User: The target is a DRBM domain-containing protein from Rhizoctonia solani, possibly just one domain of it: MTRFYTRIYTPSRTSGYRDQLNVWSDRVHIGHIQFTTQGFYHQTDQMQYQAIPFFPQIINYGDRYQAHGQSDLDAKRLSLSRISQDRLSVDTGSIIFDHLSNVPGSVVLQPRLIMYGAEESLVDPYVIGWGTSKRKAEENAAEKLLTSRRYCFY

The starting binder is a nanobody: QVQLQESGGGLVQAGGSLRLSCAASGRTSRIITMGWFRQAPGKEREFVAAIPWIGDGTNYADSVKGRFTISRDNAKNTVYLQMNSLKPEDTAVYYCAARTSRTRDDDYDYWGQGTQVTVSS

The two are predicted to dock like this:
Amino acid sequence: MTRFYTRIYTPSRTSGYRDQLNVWSDRVHIGHIQFTTQGFYHQTDQMQYQAIPFFPQIINYGDRYQAHGQSDLDAKRLSLSRISQDRLSVDTGSIIFDHLSNVPGSVVLQPRLIMYGAEESLVDPYVIGWGTSKRKAEENAAEKLLTSRRYCFY
Amino acid sequence: QVQLQESGGGLVQAGGSLRLSCAASGRTSRIITMGWFRQAPGKEREFVAAIPWIGDGTNYADSVKGRFTISRDNAKNTVYLQMNSLKPEDTAVYYCAARTSRTRDDDYDYWGQGTQVTVSS
């Protein structure tokens, strides 16, 4: 019973980002995201904490449904047709398509059909959090995960 | 699995300089922090310097501040320790270490074999 996630989770403005990250992880039935932290001195001699999330591998099953067409519409239609033929349990109206190539008359699209793997992913520099305390650094990392549109799908 | 190999140790006169290197291999994509430690005969291993693999900042033991500089080259999976104004009390086996786990801030998971630094007067 394979579940594919296609929607980008949008954080609420009414709670902290670590809390929202936990809400999201509960929603997709994975464990809460854990962080490792370490302090470093910067040029001002102020201690700054680095927080690095241990995020599960993101697997785009949509690699199997890449499609080529003369336009976005042509490529999208072909990809969706193949997804429908395979009877995947997914809301096709919510699928995000990425351009692999966008040359006039030759478009290649890849749908996002997201699964979370068991192994942890590589550390992405853009989601490393920083702050004057461990808690603030973790909030900053959670914010980047939630707002980047690249990690938290449902 | 991370493997670490130190190099650059040797015999040097007081006031001299040495540059240590530590090459990392294996699952280097999981490296979070690299550090240098040292152990003199009859003493406990002590922290020397640390650098995050991603981002800015460094951390030094007070005894080496201003004399030692840690740096990294991510393309070569290598960390360096430039040691200037060496003193006889800097004599020790120097170890490279990597932090790659969800453990606490001061935990290092992988260690090199060590390289001897001897500073003569």

Where does it sit?

Expert: Mainly on target strands carrying T36, Q38, F40, I52, F54 and E119 to S121, plus neighbouring loops. Both chains are numbered sequentially, without antibody numbering. All structures and binding changes here are predicted, not measured.

User: The first step combines D56N and R102F. In CDR2, D56's backbone hydrogen-bonds to target H42; in CDR3, R102 forms a salt bridge with target E120. How does binding compare with the start?

Expert: It is predicted to be comparable, so the start remains the incumbent. N56 keeps the backbone bond, while F102 finds no steady partner. That salt bridge seems dispensable here.

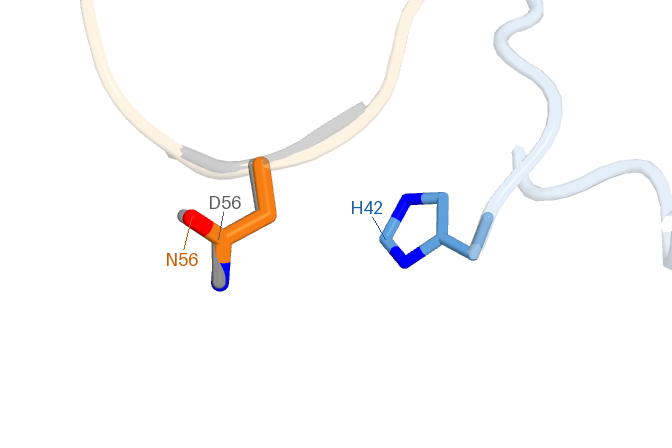
D56N beside target H42, with the old side chain gray, the new one orange and target residues blue. Here and below, any dashes link polar atoms that lie close in one sampled model; the text counts only contacts that most of the models share.

User: N59, in CDR2, rests against target Y41. What happens with N59G?

Expert: Binding likely drops sharply, and no reliable pose emerges. Glycine may both remove support and loosen the backbone.

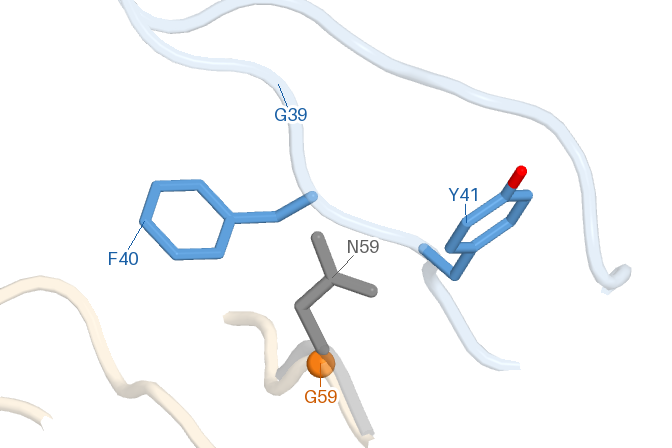
N59G laid onto the earlier pose, with target G39, F40 and Y41.

User: CDR1's S29 grazes target L122, and R102 pairs with target E120. Gain, loss or no change from S29N with R102K?

Expert: A predicted gain, making this the incumbent. N29 has no stable contact and K102 only brushes target F54, so the contacts neither explain it nor single out either substitution.

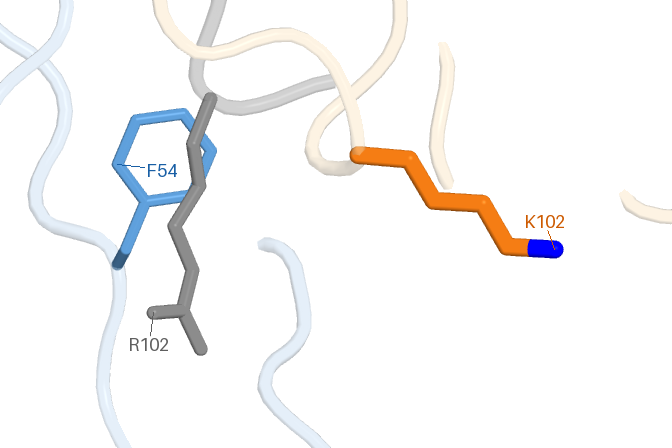
R102K near target F54, with the old binder laid onto the new pose.

User: CDR1's I32 leans on target I52; CDR2's G57 skims target F40, Y41 and H42. Would I32F with G57L be better or worse?

Expert: Much worse, as modelled, with no dependable pose. Either larger side chain could be responsible.

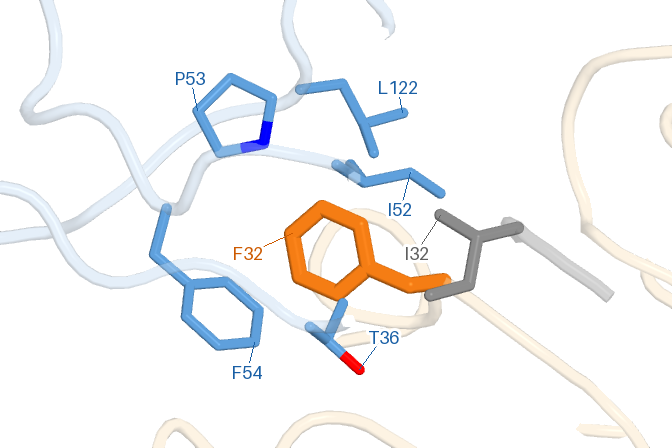
I32F with target T36, I52, P53, F54 and L122.

User: Is I32F alone, replacing that same contact with target I52, likely to be harmful?

Expert: No, likely very beneficial, and it becomes the incumbent. F32 reaches target T36, I52, F54, S121 and V123, though binder T33 stops packing against target F40. The ring apparently fills a largely hydrophobic patch. This implicates G57L in the previous step, perhaps because leucine crowds the turn.

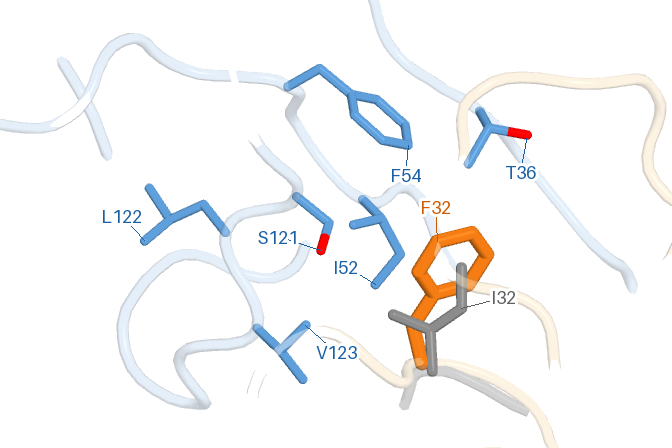
I32F among target T36, I52, F54, S121, L122 and V123.

User: CDR2's I54 packs against target P125 and I128, its backbone bonding to target Q50. K102 now meets target F54 and pairs with E119. How does I54L with K102R compare?

Expert: Predicted binding is far worse. L54 keeps those contacts, and R102 lies against target Q34 and F54 while pairing with E120. However, binder F32 loses target V123 and binder N59 loses target F40. Either substitution might disturb the fit.

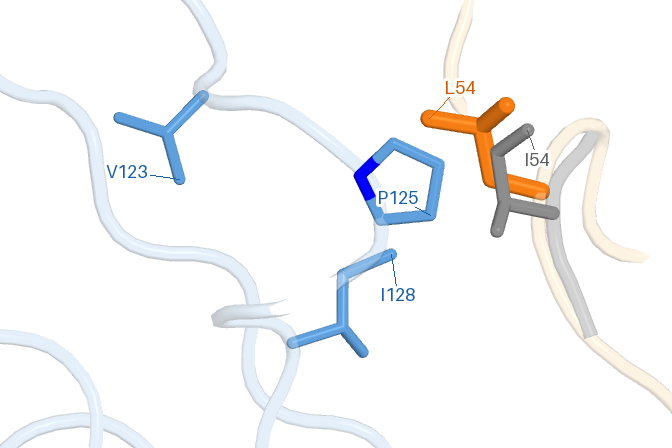
I54L with target V123, P125 and I128.

User: In CDR2, I51 grazes target F40 and P52 presses on it. What happens with I51V and P52Q?

Expert: Binding likely stays put, and the incumbent stands. V51 still grazes F40, while Q52 adds target Q50 and W130. Hydrogen bonds from binder T33 to target Q38 and binder R99 to target T36 disappear, possibly offsetting the gains.

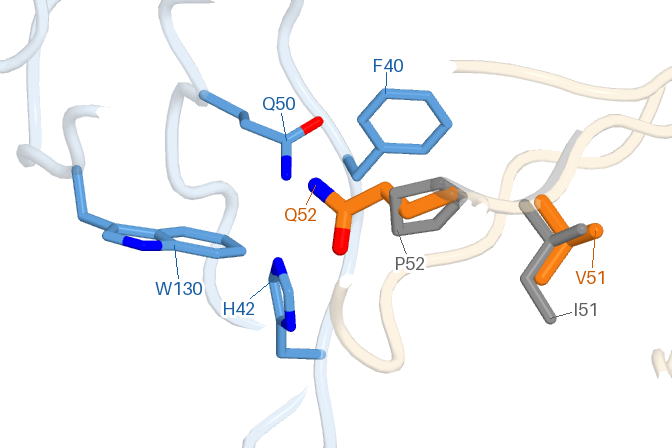
P52Q and I51V with target F40, H42, Q50 and W130.

User: In CDR3, R99 hydrogen-bonds to target T36 and Q38; D105 touches Q38 and pairs with target K134. Gain, loss or no change from R99N with D105E?

Expert: A large predicted loss. N99 hardly reaches Q38, and E105 keeps that contact but loses the salt bridge. Side-chain length probably matters, though the two effects can't be separated.

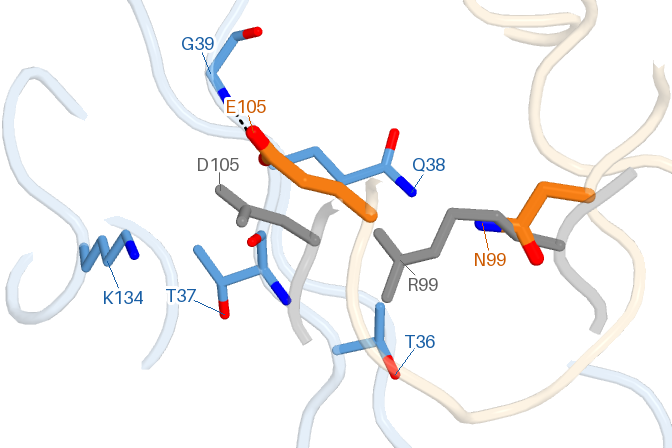
D105E and R99N with target T36, T37, Q38, G39 and K134.

User: CDR1's R30 forms a salt bridge with target E120 and a backbone bond to target S121. Would R30E be better or worse?

Expert: Far worse, by prediction. E30 holds no lasting contact, and binder F32 loses target S121. Glutamate is presumably repelled by the target's acidic E119 and E120.

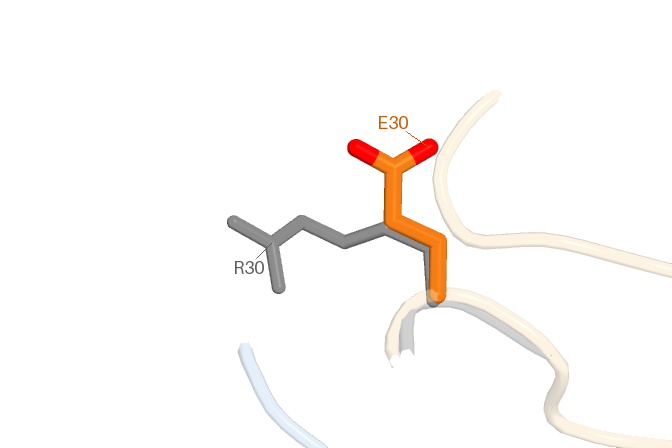
R30E, with the old binder laid onto the new pose and no target residue close enough to draw.

User: D56 now skims target F40, H42 and W130, and CDR3's S101 skims target T36 and F54. Is D56Y with S101N likely to be harmful?

Expert: Yes, likely very harmful. Y56 settles against target H42, and N101 against target F54 and S121. Binder F32 loses those last two, and binder R30 its backbone bond. N101 may compete with the ring for space.

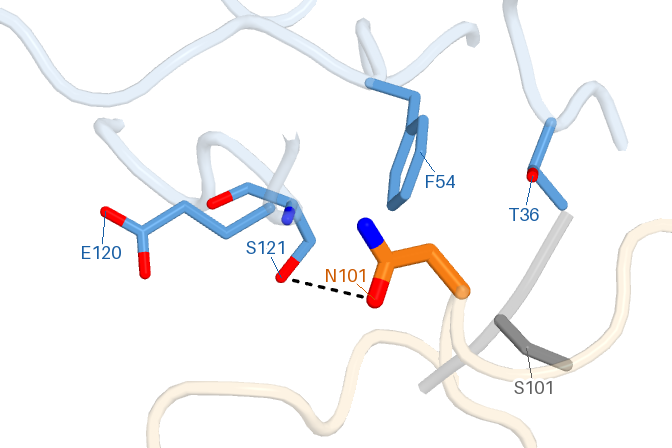
S101N with target T36, F54, E120 and S121.

User: How does S101G compare, removing the side chain that skims target T36 and F54?

Expert: It is expected to bind worse. G101 only brushes target F54 and S121, and binder R30 and F32 suffer the same losses. Since removing bulk also does this, serine may help hold the loops in shape.

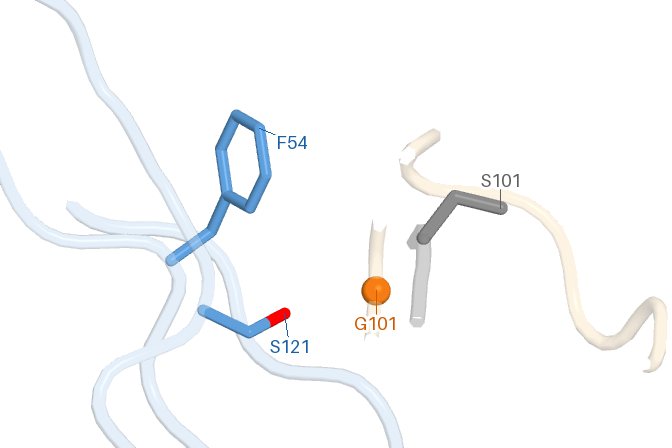
S101G near target F54 and S121.

User: CDR1's I31 only grazes target V123. What happens with I31L?

Expert: Binding likely falls steeply. L31 has no steady partner, and the same R30 and F32 contacts vanish. Isoleucine's branching may position these binder neighbours.

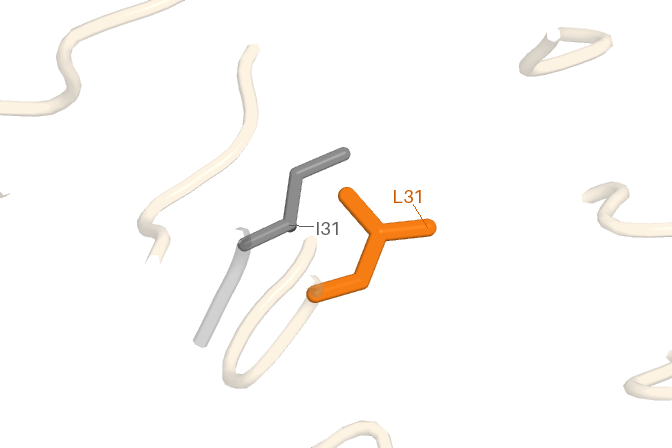
I31L, with no target residue close enough to draw.

User: F32 covers its patch around target I52, and R99 bonds to target T36 and Q38. Gain, loss or no change from F32I with R99L?

Expert: A computed loss. I32 misses target F54 and V123, and leucine's side chain cannot hydrogen-bond. Binder K102's salt bridge also goes. Both substitutions plausibly contribute.

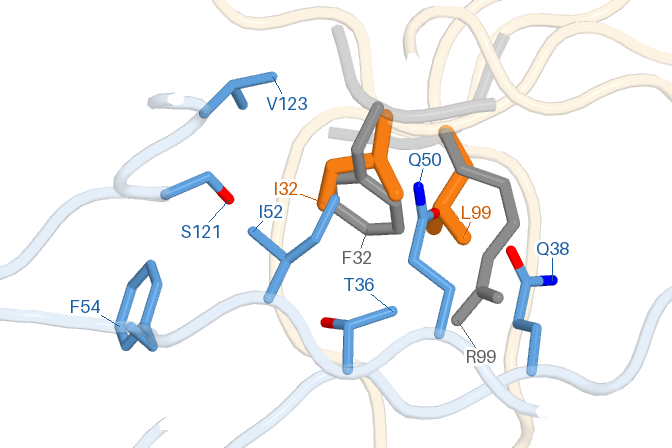
F32I and R99L with target T36, Q38, Q50, I52, F54, S121 and V123.

User: P52 sits against target F40. Would P52K be better or worse?

Expert: Much worse in the prediction, with no trustworthy pose. Glutamine was tolerated alongside I51V, so partly burying a charge seems a likelier problem than losing proline.

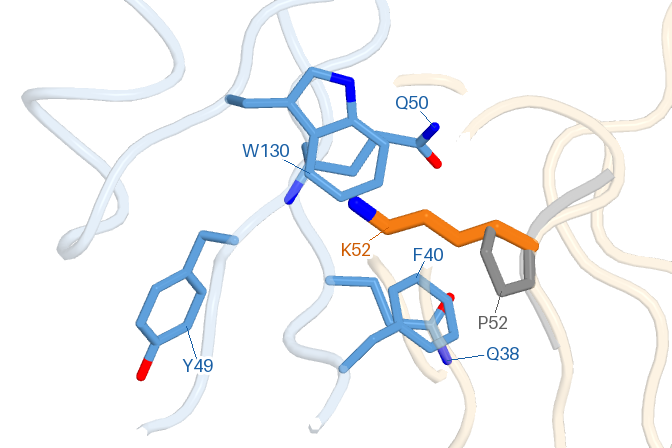
P52K laid onto the earlier pose, with target Q38, F40, Y49, Q50 and W130.

User: F32 spans target T36 to V123 across its patch, and CDR2's G55 brushes target W130. Is F32W with G55I likely to be harmful?

Expert: Yes, likely severely. W32 trades target F54 and S121 for T37, Q38 and Q50, while I55 meets target Q50 and W130. Binder T33 and I54 lose their hydrogen bonds. Added bulk at either position may displace them.

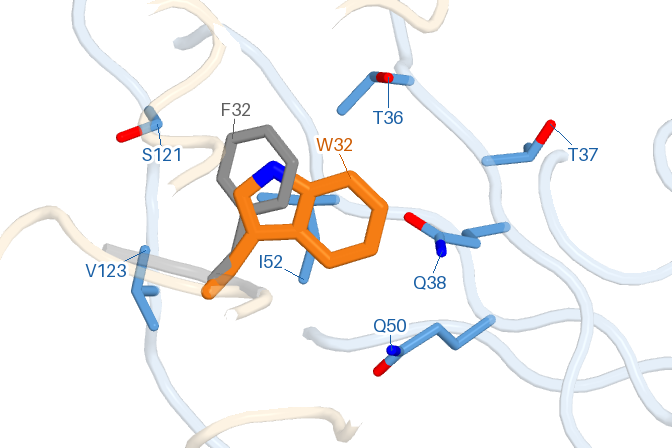
F32W with target T36, T37, Q38, Q50, I52, S121 and V123.

User: K102 lies against target F54 and pairs with target E119. How does K102Y compare?

Expert: It is modelled to bind far worse. Y102 finds no stable contact, and binder R30 and F32 lose part of their hold. Phenylalanine here was tolerated in the first step, so lysine's value may depend on the arrangement around F32.

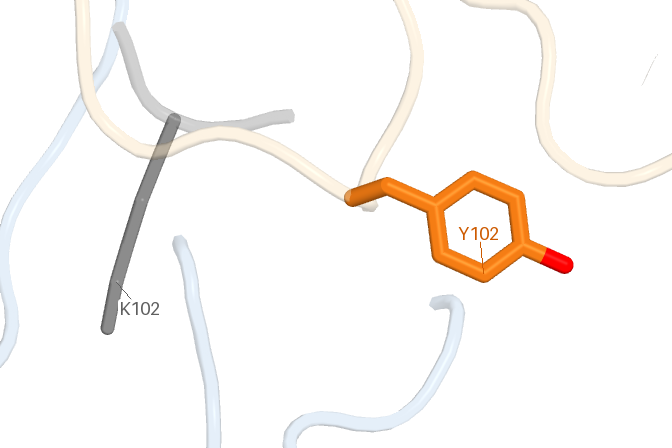
K102Y, with the old binder laid onto the new pose and no target residue close enough to draw.

User: CDR1's R27 forms a salt bridge with target E120. What happens with R27I?

Expert: Binding likely drops sharply. I27 makes no lasting contact, and binder R30 and F32 again lose contacts. The charge probably helps anchor CDR1.

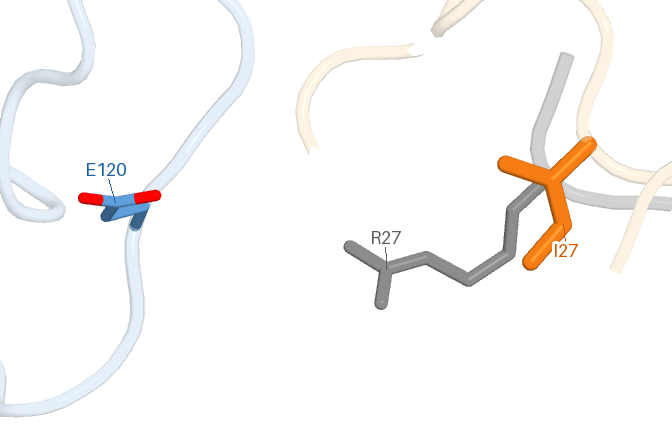
R27I near target E120.

User: Which design is best overall?

Expert: The incumbent carrying S29N, I32F and R102K, predicted to bind far better than the start, with a confidently modelled interface: QVQLQESGGGLVQAGGSLRLSCAASGRTNRIFTMGWFRQAPGKEREFVAAIPWIGDGTNYADSVKGRFTISRDNAKNTVYLQMNSLKPEDTAVYYCAARTSKTRDDDYDYWGQGTQVTVSS

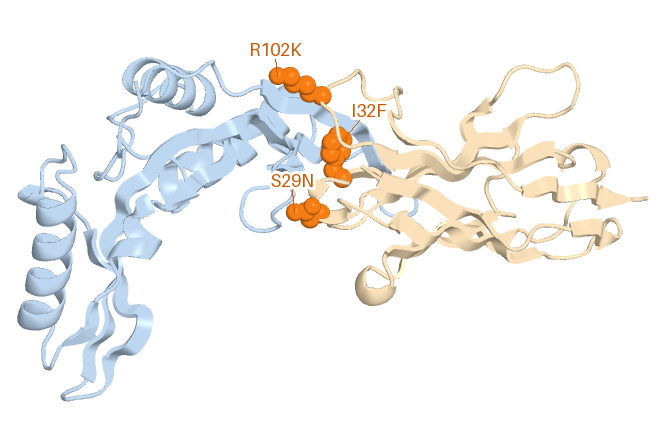
The final complex, target pale blue and binder pale orange, with side chains changed from the start as orange spheres.

User: What does this target want from a binder?

Expert: The predictions favor phenylalanine at binder position 32, filling the patch around target I52, F54 and V123. They favor positive charges facing the acidic edge: binder R27 and R30 at target E120, and binder K102 at target E119. Binder T33 and R99 supply hydrogen bonds around target Q38, and binder D105 pairs with target K134. In CDR2, they favor I54 against target P125 and I128, an uncharged residue at 52, and N59 beside target F40.

They disfavor removing those CDR1 charges, or altering binder I31 and S101, which scarcely touch the target yet seem to support the interface. Bulk at binder G55 and G57 also looks risky, although both were changed only in paired substitutions.